Designing a minibinder for a short-chain dehydrogenase

A helix-borne tryptophan is the landmark of this site on the target, a short-chain dehydrogenase from Gammaproteobacteria. Every structure and binding outcome described here is a computed prediction, not a measurement.

Target sequence: MSMLPGFALPEDLLCVSQDAEAGLPIDAITCALDRADSVLMLLEDHLDGDKPLLSNRVLSSVIWDVRGTLGLIKTLAMYGDASSVPMGQKGGAL

Starting binder: SPELESINLESAEIMRQILEKGEKALANVPDDTEVEVEIEIEGGPTLIARLNKKQLEQLRRHWDRLFGN

This is the structural model for those sequences.
Amino acid sequence: MSMLPGFALPEDLLCVSQDAEAGLPIDAITCALDRADSVLMLLEDHLDGDKPLLSNRVLSSVIWDVRGTLGLIKTLAMYGDASSVPMGQKGGAL
Amino acid sequence: SPELESINLESAEIMRQILEKGEKALANVPDDTEVEVEIEIEGGPTLIARLNKKQLEQLRRHWDRLFGN
């Protein structure tokens, strides 16, 4: 019996506030990318050193975090696309 | 590793905000009520999380699985 199908990442509950500035939120995206990369660099450094093996719980948490961060970046990117509609493409069939 | 277990992961920070703000917002409302809470991220716009008590409990169980027992 699987218990996994019913839970999503916390980022799945999120959307960008409708009061947010229009356009691609590049600073938020680069911050999210930098944080995910930092987590992976810490993991890589741990695996390259003389440190004990990581437990499955720790490894799962790192993977979960990176997967969630990718979802956040996707949400931010889609908001940028949706809020940047070109001026000349509205209902020209009139 | 204790260092990795103590790191403030991005998804953990988001989950912590949802749990803390969601518990406050849901404390005095009927079980089926959905609330919205504001979530802060670095360098970015305000995000909105929308949840009811069932989703809050599910999120807390997931937190305990990852960071507790």

The 69-residue binder gathers its second and third helices around target Trp64 and lays its second strand beside target Leu14 to Val16. Each candidate makes replacements in the baseline, the best binder so far, and they carry forward only if it ranks higher.

1. Q: What does Pro45Tyr/Ile48Val do to the starting binder? A: The ranking is about the same. The loop tyrosine touches target Ala28, whereas proline met Val16, Pro25 and Leu76, and neighboring backbone hydrogen bonds disappear. Binder Val48 preserves the strand's backbone bond to target Cys15.

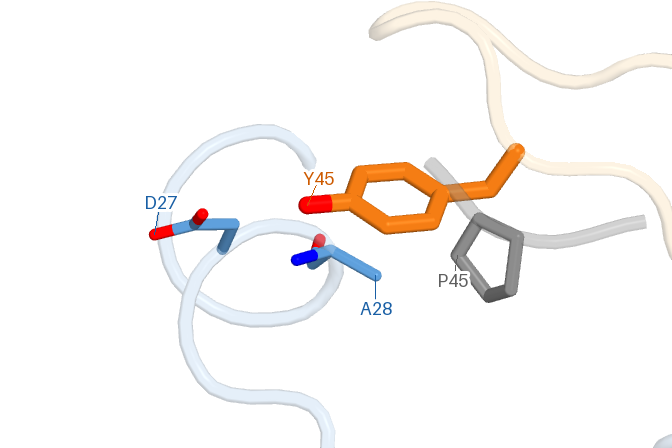
Pro45Tyr near target Asp27 and Ala28, with the old binder overlaid on the new pose, the old side chain gray, the new orange and target residues blue. Dashes in these pictures mark polar contacts in a single prediction; some don't hold up in repeat predictions, and the text doesn't count them.

2. Q: How does Leu9Glu/Glu10Gln fare? A: Predicted affinity holds steady. Binder loop residue 9 leaves target Val39 and brings a like charge near Asp65. In the second helix, Gln10 still touches target Arg35 and reaches Leu72, but forms no salt bridge. The contacts do not explain why these apparent costs are tolerated.

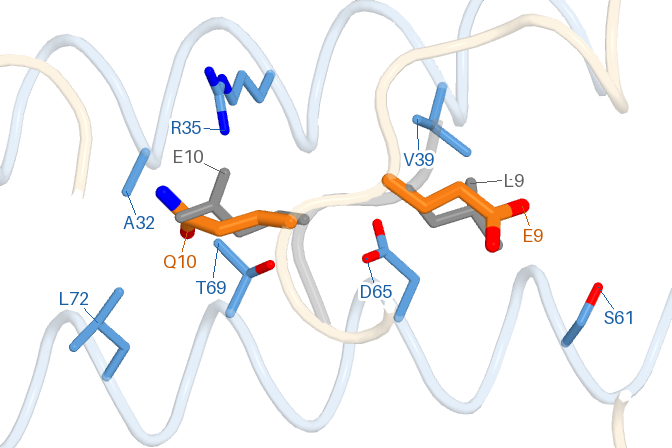
Leu9Glu/Glu10Gln with target Arg35, Val39, Asp65 and Leu72.

3. Q: What follows from Ile18Met/Leu66His? A: The modelled interface improves, making this the baseline. In the second helix, flexible Met18 keeps target Pro10 and reaches Leu13 and Leu14. In the third, His66 retains target Trp64, adds Ser60 and Ser61, and hydrogen-bonds through its backbone to Arg57 and Ser61. Binder His62 loses its bond to Trp64. Broader coverage may explain the gain, though neither replacement is isolated.

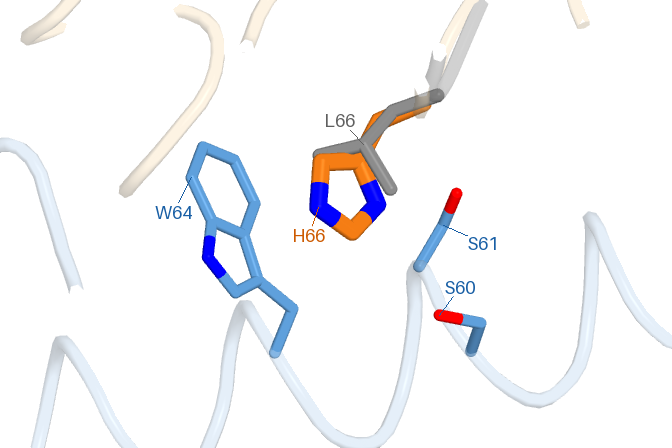
Leu66His with target Ser60, Ser61 and Trp64.

4. Q: Where does Leu47Pro/Gln58Arg/His62Phe rank? A: Far lower. In the second strand, Pro47 keeps target Leu14 but loses Cys15 and Val16, and binder Thr46 loses its backbone bond to target Ser17. In the third helix, Arg58 bonds to the backbone of target Phe7, while Phe62 trades Phe7 for Pro10. Proline plausibly distorts the strand, but the other replacements may share the blame.

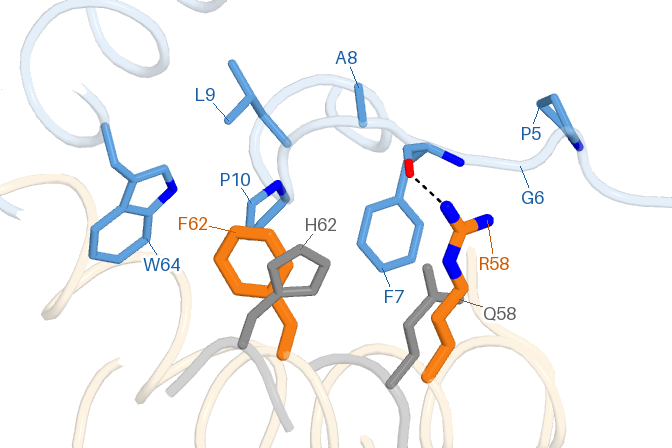
Gln58Arg/His62Phe with target Phe7, Pro10 and Trp64.

5. Q: What is the effect of Ser11His/Glu42Pro? A: It is computed to be neutral. In the second helix, His11 adds target Pro10 and Gly68 and keeps a hydrogen bond to Glu11, but lacks serine's side-chain bond to Asp65. Loop Pro42 stays against target Cys31 without the salt bridge to Arg35. Gains and losses may cancel.

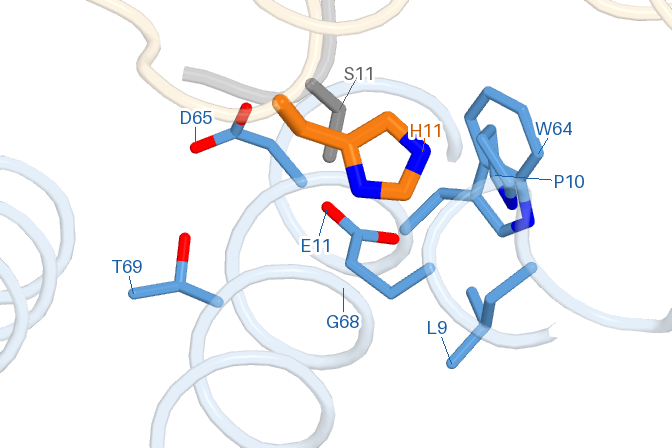
Ser11His with target Pro10, Glu11, Trp64 and Asp65.

6. Q: How does Leu9His/Ser11Tyr/Ile48Thr compare? A: It ranks roughly level. Binder His9 keeps leucine's contacts and hydrogen-bonds to target Asp65. Binder Tyr11 leaves target Trp64 while reaching Pro10 and Gly68, and Thr48 maintains the strand pairing.

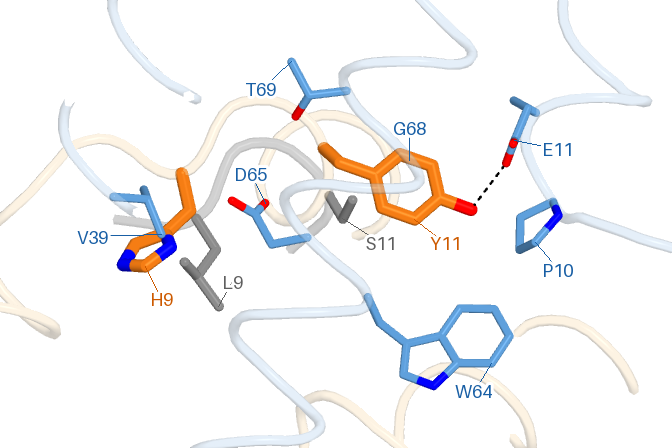
Leu9His/Ser11Tyr with target Pro10, Glu11, Val39 and Asp65.

7. Q: What happens with Ser11His/Gly43Lys? A: Predicted affinity hardly moves. Binder His11 again spreads to target Pro10 and Gly68. Loop Lys43 retains glycine's backbone bond to target Ala28 and rests against Asp27, though without a salt bridge.

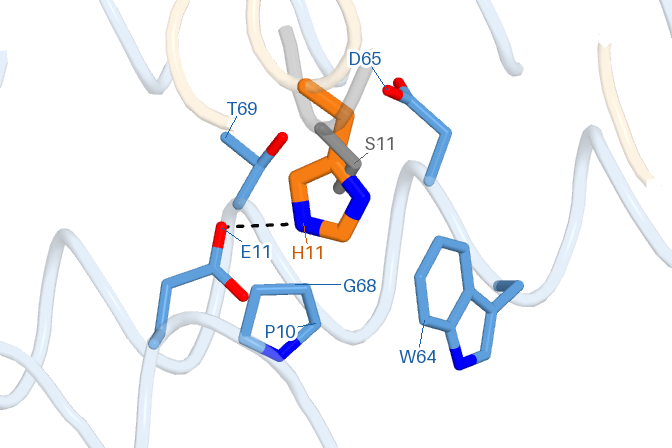
Ser11His with target Glu11, Trp64, Asp65 and Gly68.

8. Q: And with Asn8Gly/Gly43Lys? A: The modelled interface is no better or worse. Binder loop residue 8 still bonds to target Arg35 through its backbone, which requires no side chain. Lysine again meets target Asp27 without evident benefit.

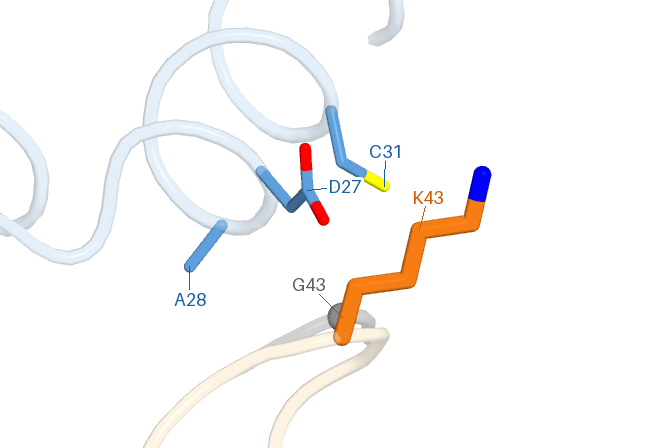
Gly43Lys with target Asp27, Ala28 and Cys31.

9. Q: What comes of Asn8Ala/Ala49Gln/His62Met? A: The ranking barely changes. Strand residue Gln49 makes fuller contact with target Leu14, and binder Met62 adds target Pro10 to Phe7 and Trp64. Perhaps offsetting this, binder Ala8 loses the bond to target Arg35, and binder Leu9 leaves target Val39 and Asp65.

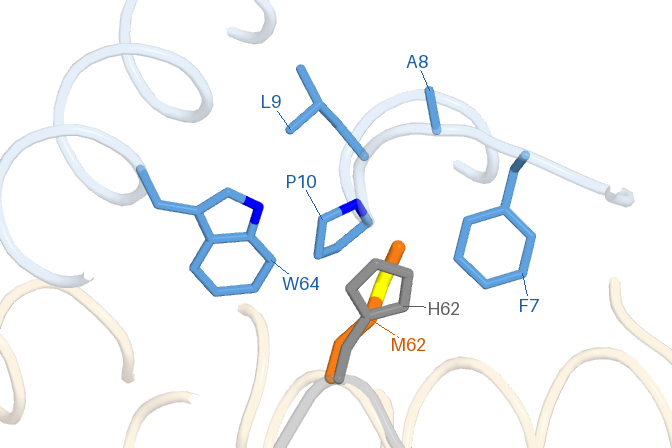
His62Met with target Phe7, Pro10 and Trp64.

10. Q: How does Glu42Asp/Asn69Arg perform? A: It is expected neither to help nor to hurt. The shorter acid still touches target Cys31 and pairs with Arg35. At the binder's end, asparagine only grazed target Arg57, and arginine finds no lasting partner.

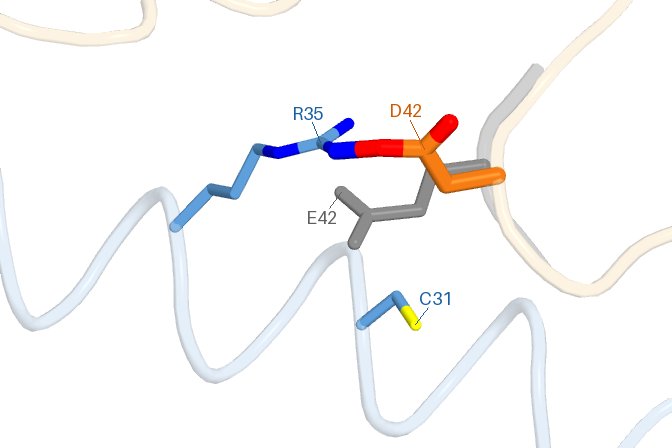
Glu42Asp with target Cys31 and Arg35.

11. Q: What does Glu10Ile/Gly43Lys do? A: Predicted affinity stays similar. Binder Ile10 lies against target Ala32 and Arg35, and binder Glu13 takes over the salt bridge to Arg35, possibly compensating. Lysine once more touches target Asp27.

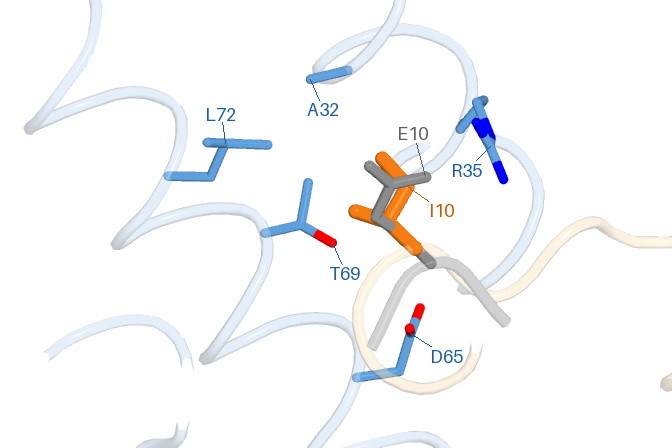
Glu10Ile with target Ala32, Arg35 and Asp65.

12. Q: Where does Ile48Trp/Asn69Glu land? A: It ranks lower. Binder Trp48 keeps the strand pairing and adds a hydrogen bond to target Ser17, while Glu69 has no stable contact. Elsewhere, binder Leu4 loses target Val58, and binder His66 its bond to target Arg57. These indirect losses may matter, but cannot be assigned to either replacement.

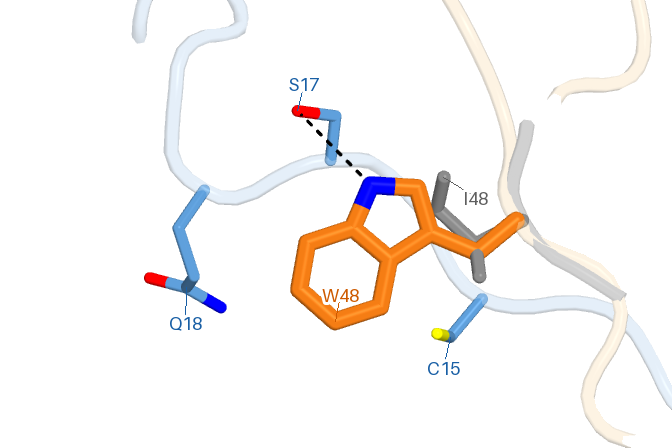
Ile48Trp with target Cys15, Ser17 and Gln18.

13. Q: What results from Gln58Phe/Leu59Lys? A: The modelled interface deteriorates. In the third helix, residue 58 exchanges target Gly6 and Phe7 for Ala8. Binder Lys59 gives up target Phe7 and Pro10 for contact with Leu13, a salt bridge to Asp12 and a bond to the backbone of target Leu9. The new polar links apparently cannot make up for the lost nonpolar packing.

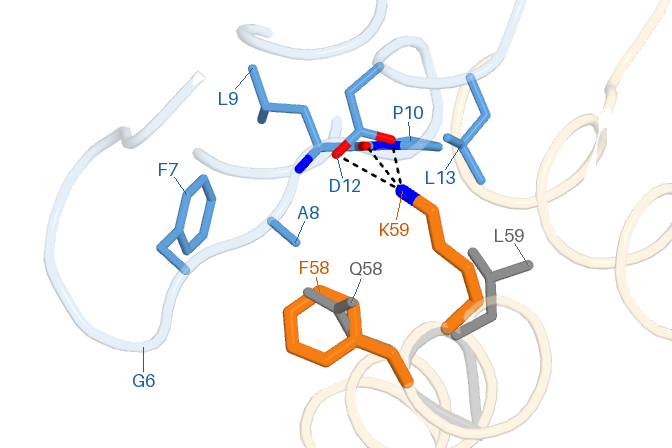
Gln58Phe/Leu59Lys with target Phe7, Ala8, Pro10 and Asp12.

14. Q: How does Glu5Gln/Asn8Thr/Glu10Arg fare? A: It is computed to be about neutral. Residue 5, in the first helix, remains off the interface, and Thr8 keeps the backbone bond to target Arg35. With its charge reversed, binder residue 10 leaves Arg35 for a salt bridge with target Glu11 and a hydrogen bond to Thr69, suggesting that either charge can find a partner.

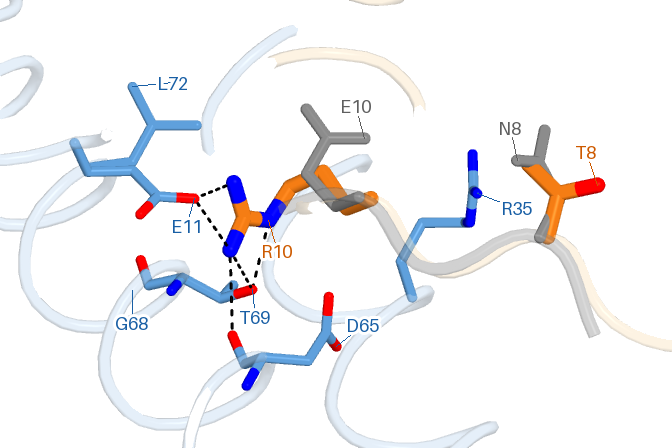
Asn8Thr/Glu10Arg with target Glu11, Arg35 and Thr69.

15. Q: What happens with Glu42Pro/Leu51Phe/His62Gln? A: Predicted affinity increases greatly, and this becomes the baseline. In the second strand, Phe51 reaches target Leu13, where leucine had no lasting contact, and neighboring binder Arg50 pairs with that residue's backbone, although binder Met18 lets go of it. Binder Gln62 stays against target Trp64 and trades Phe7 for a hydrogen bond to the Ala8 backbone, while binder Gln55 picks up Phe7. Binder Pro42 keeps target Cys31 but drops the salt bridge. Both that proline and the Arg50 pairing appear in neutral candidate 5, which points toward Phe51, Gln62 or the combination.

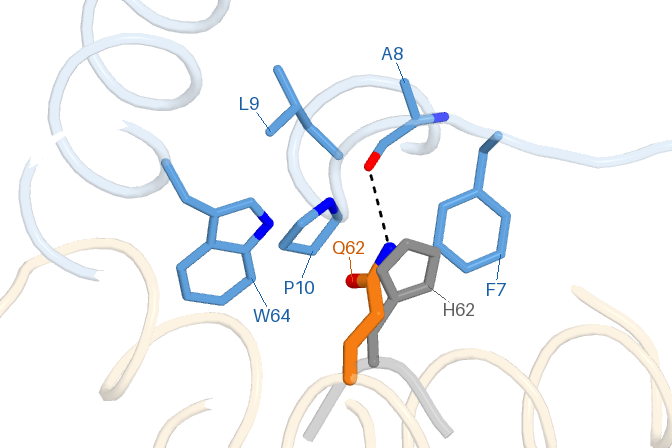
His62Gln with target Phe7, Ala8 and Trp64.

16. Q: What is the effect of Met15Val/Phe67Tyr? A: It is expected to hurt. In the second helix, the shorter Val15 keeps target Pro10 but no longer reaches Trp64, which third-helix Tyr67 still touches. Binder Leu9 and Glu10 also lose contacts with target Asp65. Valine's short reach and weak helix preference are plausible causes, though tyrosine may contribute.

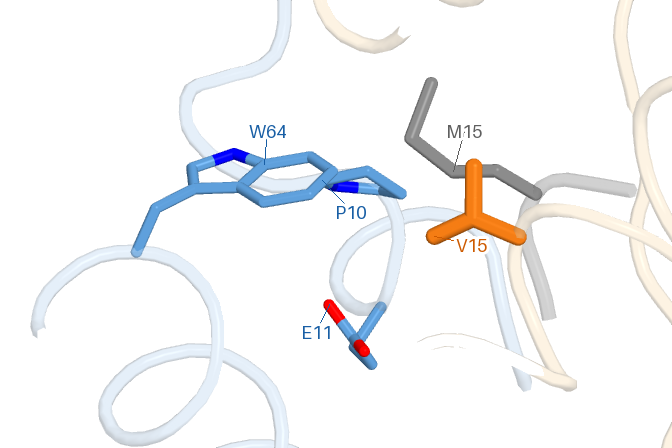
Met15Val with target Pro10, Glu11 and Trp64.

17. Q: How does Ala12Leu/Gly43Lys compare? A: Predicted affinity decreases. Residue 12, in the second helix, has no stable target contact before or after. Binder Lys43 touches target Asp27 but now loses the backbone bond to Ala28. Earlier neutral candidates carried this lysine with the bond intact, so Leu12 or the changed baseline, with Pro42 adjacent, may be responsible.

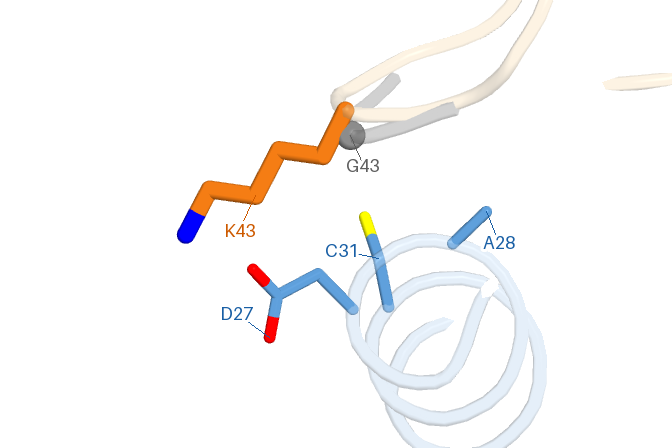
Gly43Lys beside target Asp27, Ala28 and Cys31.

The best design overall is candidate 15, which carries Ile18Met/Glu42Pro/Leu51Phe/His62Gln/Leu66His. It ranks far higher than the start, and its interface is predicted with confidence.

Final binder: SPELESINLESAEIMRQMLEKGEKALANVPDDTEVEVEIEIPGGPTLIARFNKKQLEQLRRQWDRHFGN

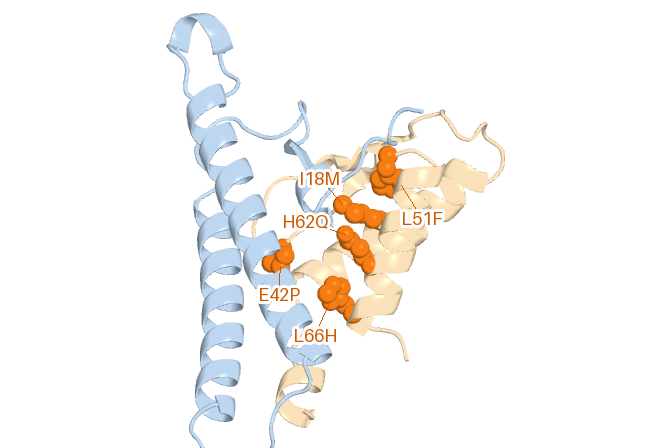
The final complex, with the target pale blue, the binder pale orange and side chains that differ from the start as orange spheres.

The predictions favor nonpolar cover over target Phe7, Pro10, Leu13, Leu14 and Trp64, supplied by long or aromatic binder side chains: Met15, Met18, Phe51, Leu59 and Phe67. Beside Trp64, they favor residues that both pack and hydrogen-bond, such as binder Gln62 and His66. They also favor continuous backbone pairing of binder residues 46, 48 and 50 with target Ser17, Cys15 and Leu13, with a hydrophobic side chain at 47. These preferences are inferred from grouped replacements.

Binder positions 8 to 11 tolerate varied side chains, and position 42 does not appear to need a salt bridge. The changes to avoid, each seen only with others in lower-ranked candidates, are chiefly proline at 47, tryptophan at 48, lysine at 59, a short branched residue at 15, and lysine at 43 alongside Leu12 and Pro42.